Side-chain substitutions in a nanobody directed at a RusA family endodeoxyribonuclease

The target is a RusA family crossover junction endodeoxyribonuclease from Bacillota: MIVTFIIEGEPHGKGRHRTTRTGHTYTPPKTVAYESKVKACYMERTIGEALQGPLKATIEAYYTIPKSRSKKVKEEMRKNLVRPTKKPDADNVSKSVLDALNGVAYKDDSSVVELIVNKYWADEGFVKVTLEEIY

The starting nanobody, numbered sequentially along its chain, is: QVQLAETGGGLVQPGGARTLSCAASESISNSLLMGWYRQAPGKPRELVAEISRGGATKYGDSLKGRFTISRDNAANTVNLQMNNLAPEDTALYYCNAIFLLRGSLGMYWGQGTQVTVSS

The two are predicted to dock like this:
């Protein structure tokens, strides 16, 4: 089985757990909100059973082209002649997406045995996710 | 809502060529990505080709340079030129697009067009 979906909005990485002054640990609100969005985007595309491992995951992160760039530079970015080297990093984006899908798309992301993460520019930021069952 | 309509499918002999066309109900200038997927009987849907708004292309791993995707903004279509077709290219070919409309992103699929390569 193969599932392809998009997550609208700028790519987000997984934030580190934070500790309050009273010693409680929590996940930052931006991380919680993004993970909820990832789950919702997946569920909107799939009403069937969870994927069975082993899995291949391909994550394509599209970063918004800055509006302040010249027309010529924007054209180069749209053509993939240059690629984003900005945060969030590729590994952090993949962690936020895969962690959000635990218990939803699969039981545990340990089922993902192949992972490809690419960073691209686009006129509007989003993340495209493909999950594929492999043997 | 965006409607995608595929044309150009049909029966073709091995070694033949075909051009598939995808017409969109919205201006493709509002698309971030458009592409073609295919699904052979009993197989999962796989990427064939994808083209960004700026013309950057991506192809599926097994196509060996036989297929070319292009945008035609004047015709408002995305086209797939397929050369040297073989029986393994027999599939239902789907147009796919990601559009930004009124600040909201959506992913859309066409109904598909059948390409059948027979000896």
């Amino acid at each position: 089985m193969i599932v392809t979906f998009i997550i609208e909005g700028e790519p987000h990485g997984k934030g580190r757990h934070r500790t309050t002054r009273t010693g409680h640990t929590y996940t930052p609100p931006k991380t919680v909100a993004y993970e909820s969005k990832v789950k919702a985007c997946y569920m909107e595309r799939t009403i069937g059973e969870a994927l069975q491992g082993p899995l291949k995951a391909t994550i394509e992160a599209y970063y918004t082209i800055p509006k302040s760039r010249s027309k010529k530079v924007k054209e180069e970015m749209r053509k993939n002649l240059v690629r984003p080297t900005k945060k969030p990093d590729a590994d952090n984006v993949s962690k936020s997406v895969l962690d959000a899908l635990n218990g939803v798309a699969y039981k545990d992301d340990s089922s993902v045995v192949e992972l490809i993460v690419n960073k691209y520019w686009a006129d509007e930021g989003f993340v495209k996710v493909t999950l594929e069952e492999i043997y | 809502q965006v409607q995608l309509a595929e044309t150009g499918g049909g029966l073709v002999q091995p070694g033949g060529a075909r051009t598939l066309s995808c017409a969109a109900s919205e201006s493709i200038s509002n698309s971030l990505l458009m592409g073609w997927y295919r699904q052979a009987p009993g197989k999962p849907r796989e990427l064939v080709a994808e083209i960004s708004r700026g013309g950057a292309t991506k192809y599926g791993d097994s196509l060996k340079g036989r297929f070319t995707i292009s945008r035609d903004n004047a015709a408002n279509t995305v086209n797939l030129q397929m050369n040297n077709l073989a029986p393994e290219d027999t599939a239902l070919y789907y147009c796919n697009a990601i559009f930004l409309l009124r600040g909201s992103l959506g992913m859309y699929w066409g109904q598909g067009t059948q390409v059948t390569v027979s000896s």

All structures and binding outcomes described here are computed predictions, not assay measurements.

The first step changes G to F at position 54 in CDR2, which presumably makes the binder far inferior to the starting design, the initial template (the best design so far). The glycine only grazes target R78 and K79, and with phenylalanine no reliable complex emerges. The site may lack room for a ring, or the loop may need glycine's flexibility.

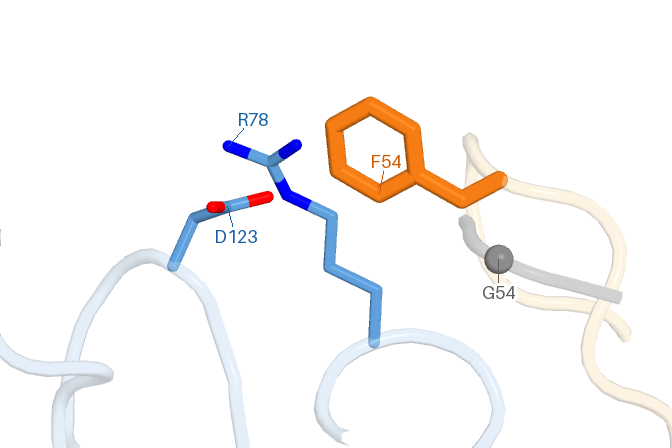
G to F at position 54 near target R78 and D123, with the old side chain gray, the new one orange and target residues blue. Only one of the repeated predictions is pictured each time, with dashes for its possible hydrogen bonds; the text counts only contacts that most of the models share.

Changing L to I at position 32 in CDR1 and S to T at position 52 in CDR2 is predicted to disfavor binding. T52 keeps the hydrogen bond to the target's R78 backbone, but I32 retains only target F126, losing E124. Binder L33 leaves target Y62, while binder S104 gains a hydrogen bond to target E8. Reduced CDR1 packing may be responsible, although neither substitution is tested alone.

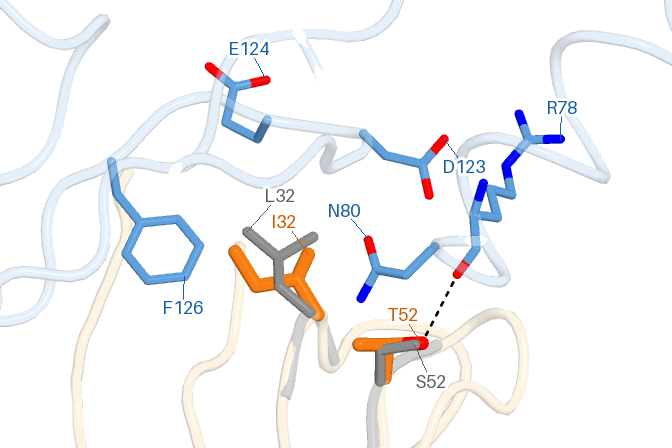
Substitutions at positions 32 and 52, with target R78, D123, E124 and F126.

With G to D at position 54, modelled binding is severely impaired. The aspartate forms a salt bridge with target R78 but lies near the like-charged D123, and binder L32 and R53 lose packing against target E124 and D123, respectively. Since both an aromatic and an acidic residue fare badly, glycine itself seems to matter.

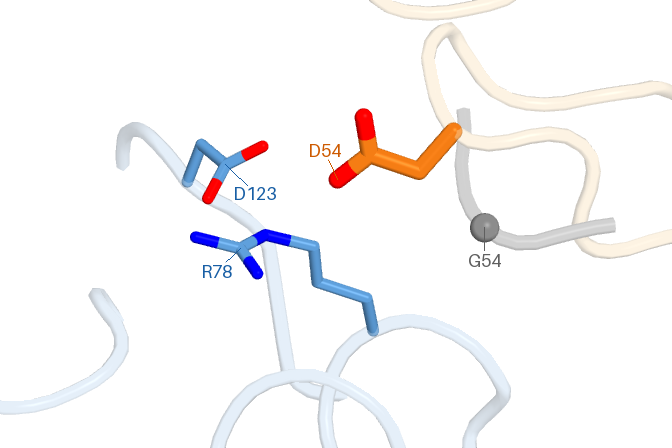
G to D at position 54, with target R78 and D123.

Changing R to S at position 53 is expected to make the nanobody bind better. The arginine forms a salt bridge with target D123 but sits close to the positive R78, whereas serine hardly reaches either. Binder P44 also gains contact with target M1. Relief of repulsion or crowding plausibly outweighs the lost bridge, and this variant becomes the template.

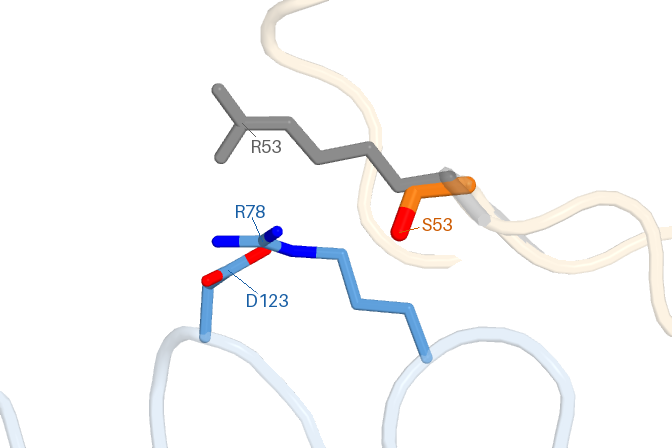
R to S at position 53, with target R78 and D123.

With A to Q at position 56 in CDR2, the predicted interaction is essentially unaffected. Alanine rests against target K79 and N80; glutamine hydrogen-bonds to N80 and reaches Y120 instead of K79. Binder S52 loses its hydrogen bond to the target's R78 backbone, so gains and losses may cancel. The template stays.

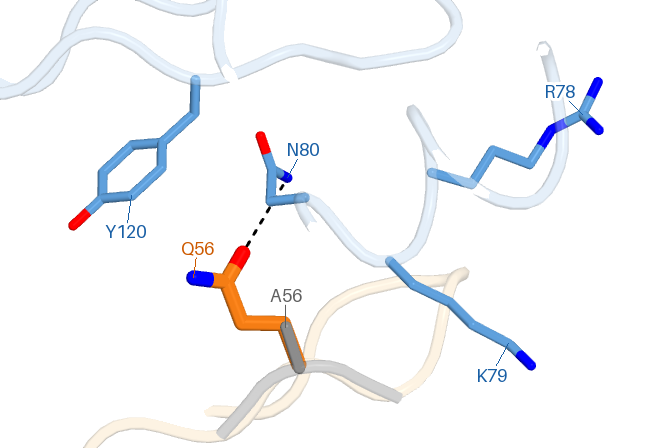
A to Q at position 56, with target R78, K79, N80 and Y120.

The next step, L to Y at position 100 with S to R at position 104, both in CDR3, is computed to enhance affinity. Tyrosine lies against target E124 as leucine does. Serine skims target E8, while arginine has no stable partner. Elsewhere, binder D61 gains a salt bridge to target K56 and binder M107 leaves target T4. The local contacts do not explain the improvement, but both substitutions enter the template.

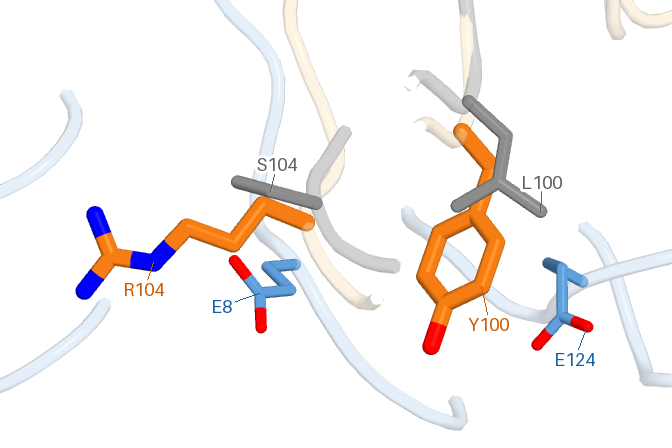
Substitutions at positions 100 and 104, with target E8 and E124.

Changing S to I at position 53 and G to S at position 106 in CDR3 presumably leaves the binder far inferior to the template. Like their predecessors, I53 and S106 make only marginal contact, with target D123 and I6 respectively. Binder D61 loses its bridge to target K56, although binder L105 and M107 gain contacts. These shifts do not readily explain so large a decline.

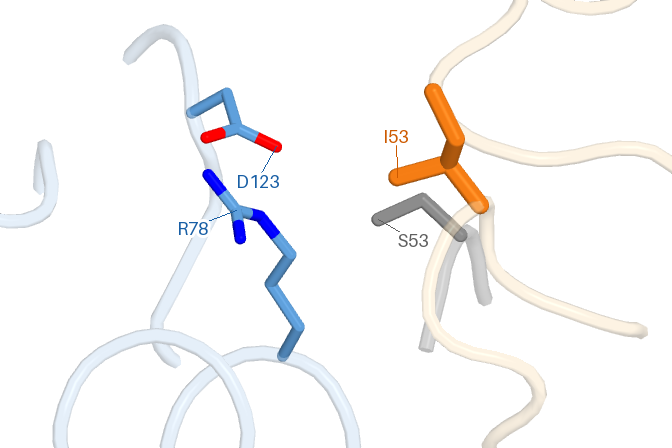
S to I at position 53, with target R78 and D123.

Combining G to Y at position 54 with G to A at position 106 strongly disfavors binding in the prediction. Unlike glycine, Y54 hydrogen-bonds to target R78 and D123, but binder S52 and A56 lose their hold on target residues 78 to 80. A106 remains at the fringe of target I6. The result fits a need for glycine at 54, though A106 may contribute.

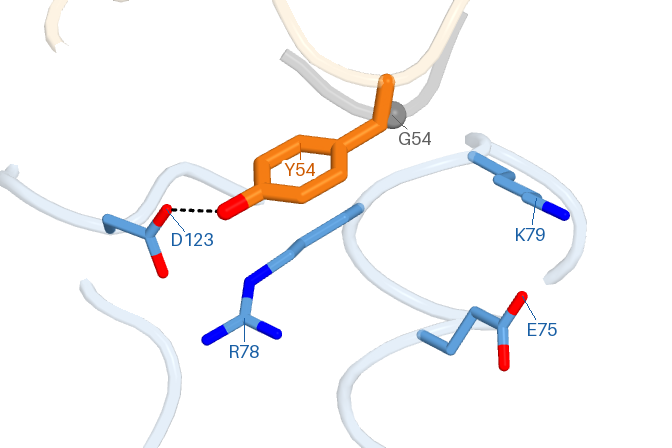
G to Y at position 54, with target E75, R78, K79 and D123.

With L to V at position 105 in CDR3, modelled binding is improved. Leucine contacts target I6, E8 and F126; valine exchanges I6 for E124 and adds a backbone hydrogen bond to E8. Binder R104 now forms a salt bridge with target E8 as well. The shorter, branched side chain may let the loop settle against this strand, and it is carried forward.

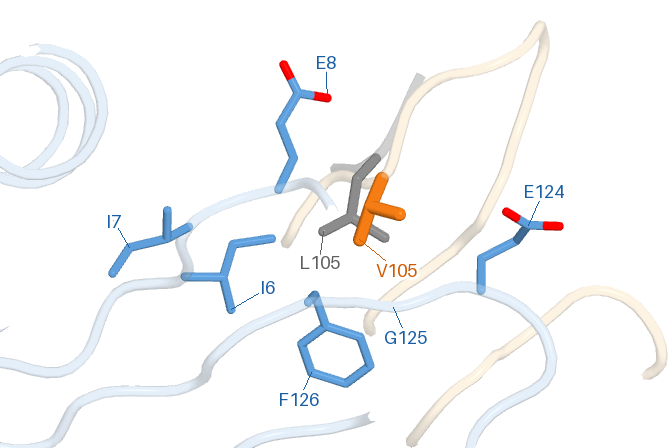
L to V at position 105, with target I6, E8, E124 and F126.

Changing Y to K at position 100 and R to P at position 104 is expected to make little difference to binding. Lysine keeps the contact with target E124. Proline lies against target E8 without arginine's salt bridge, and binder V105 loses its packing there. The bridge thus appears dispensable in this combination, and the template is unchanged.

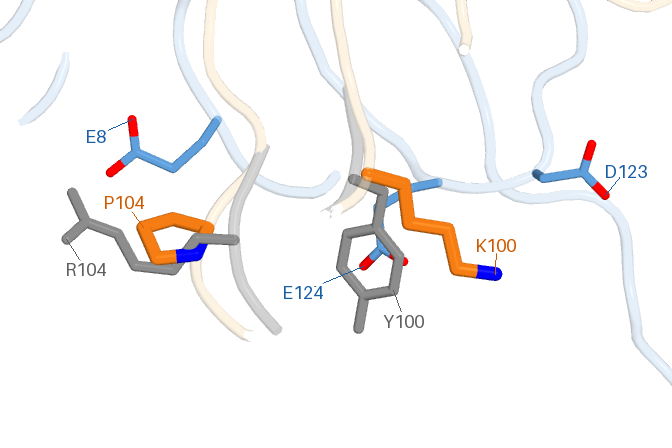
Substitutions at positions 100 and 104, with target E8, D123 and E124.

With Y to H at position 100 and M to V at position 107 in CDR3, the predicted interaction suffers greatly. Histidine still meets target E124, but valine touches only target I6, where methionine also reaches F5. Binder L32 loses target D123. Given the tolerance of position 100 so far, the shortened side chain at 107 is the likelier cause, though it is not isolated.

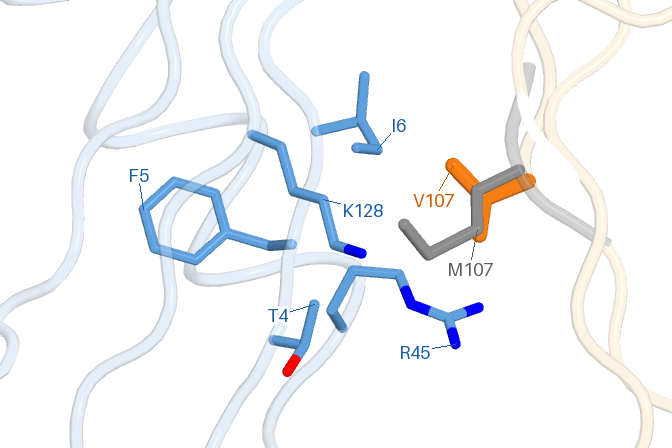
M to V at position 107, with target T4, F5 and I6.

The pairing of L to N at position 32 with E to D at position 50 in CDR2 is computed to reduce affinity sharply. Asparagine keeps target F126, reaches A122 and hydrogen-bonds to the D123 backbone, but gives up E124. Aspartate, like glutamate, bridges to target K128 near the like-charged E60. Lost hydrophobic packing or a strained, shorter bridge could each be responsible.

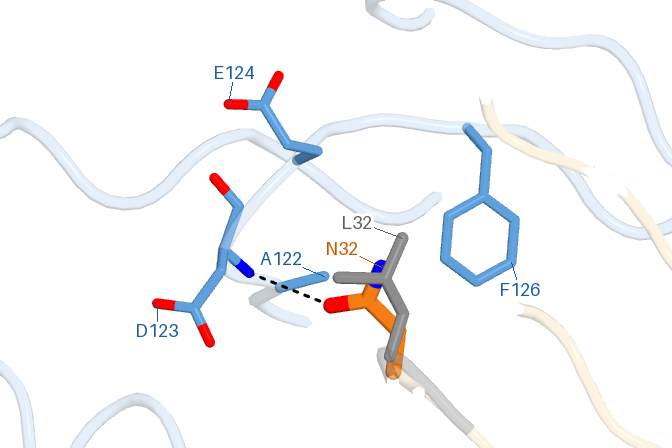
L to N at position 32, with target A122, D123, E124 and F126.

Changing L to F at position 33 in CDR1 presumably makes the binder inferior to the template. The ring keeps leucine's contact with target Y62 and adds F126. Added contact does not account for a decline, but a rigid ring may fit poorly beside these aromatic residues.

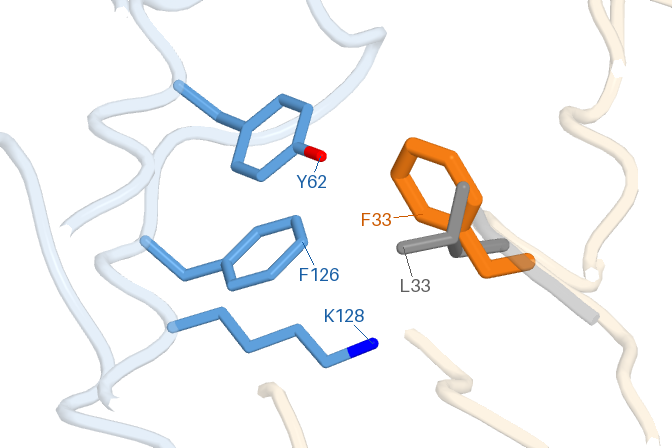
L to F at position 33, with target Y62, F126 and K128.

Changing E to Y at position 50 is predicted to disfavor binding strongly. Glutamate pairs with target K128, whereas the tyrosine variant has no dependable placement on the target. Lost charge and added bulk probably outweigh any relief of repulsion from target E60.

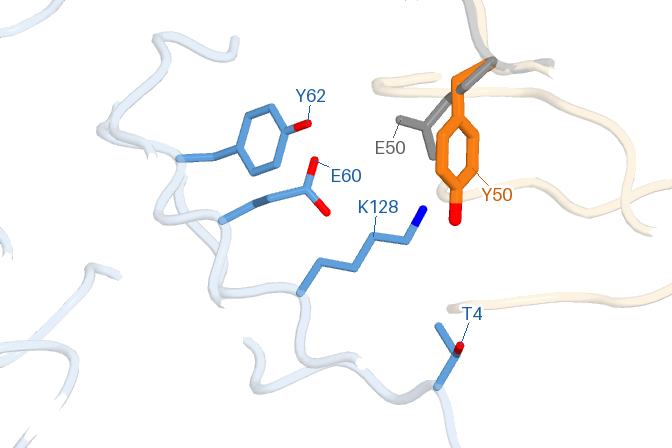
E to Y at position 50, overlaid on the template's pose, with target E60, Y62 and K128.

With L to M at position 33 and S to Q at position 52, modelled binding is about unchanged. Flexible methionine preserves the contact with target Y62. Glutamine hydrogen-bonds to target N80 instead of the R78 backbone, while binder A56 loses target K79 and N80. The new bond may offset these losses, and the template is retained.

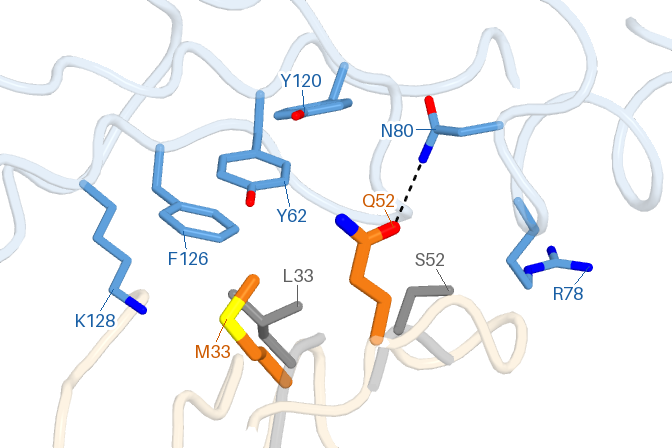
Substitutions at positions 33 and 52, with target Y62, R78, N80 and F126.

Changing E to N at position 50 and A to Q at position 56 is expected to make the nanobody bind far worse. The complex becomes too uncertain to assign contacts. Because Q56 alone is neutral in an earlier template, suspicion falls on N50, which cannot replace glutamate's salt bridge to target K128.

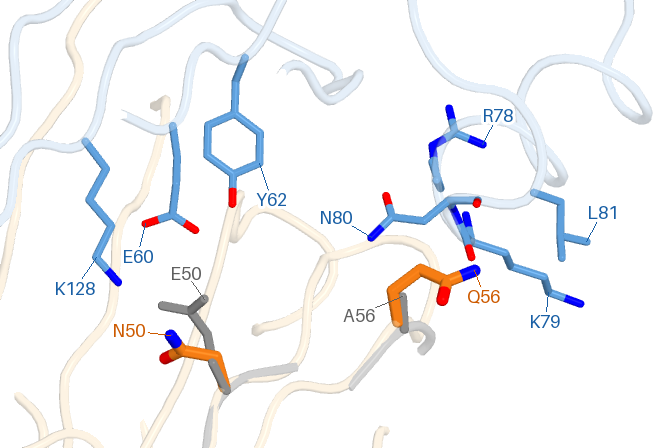
Substitutions at positions 50 and 56, overlaid on the template's pose, with target E60, K79, N80 and K128.

With Y to P at position 100, the predicted interaction is largely unaffected. Proline also rests against target E124; binder L33 gains target F126, while binder V105 loses packing with target E8. An aromatic ring seems unnecessary here, and the template stands.

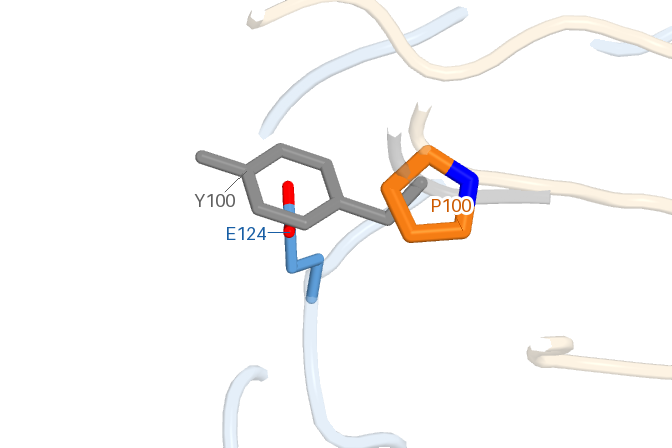
Y to P at position 100, with target E124.

The best design carries S53, Y100, R104 and V105 and is predicted, with a confident interface, to bind far better than the starting nanobody: QVQLAETGGGLVQPGGARTLSCAASESISNSLLMGWYRQAPGKPRELVAEISSGGATKYGDSLKGRFTISRDNAANTVNLQMNNLAPEDTALYYCNAIFYLRGRVGMYWGQGTQVTVSS

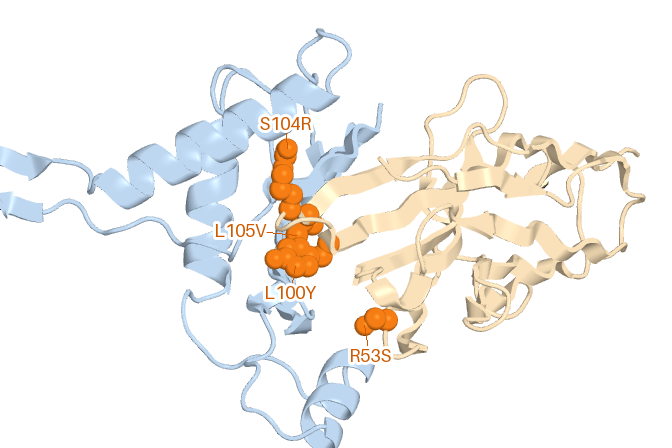
The final complex, with the target pale blue, the binder pale orange and side chains differing from the start as orange spheres.

The predictions favor a binder that covers the target's F5, I6, Y62 and F126 with aliphatic side chains: leucine at 32, leucine or methionine at 33, isoleucine at 98, valine at 105 and methionine at 107. Beside this patch, they favor glutamate at 50 facing target K128. Binder Y37 also hydrogen-bonds to K128 and binder K58 pairs with target E60, although neither these positions nor 98 are varied.

Near target R78 and D123, the predictions favor small residues, serine at 53 and glycine at 54, while positions 52, 56, 100 and 104 allow some variety. They argue against replacing G54, removing the charge at 50 or placing phenylalanine at 33. Replacing L32 or G106 and shortening M107 also look unfavorable, though only on the evidence of paired substitutions. A new salt bridge or hydrogen bond does not ensure better predicted binding when it comes at the expense of neighboring contacts.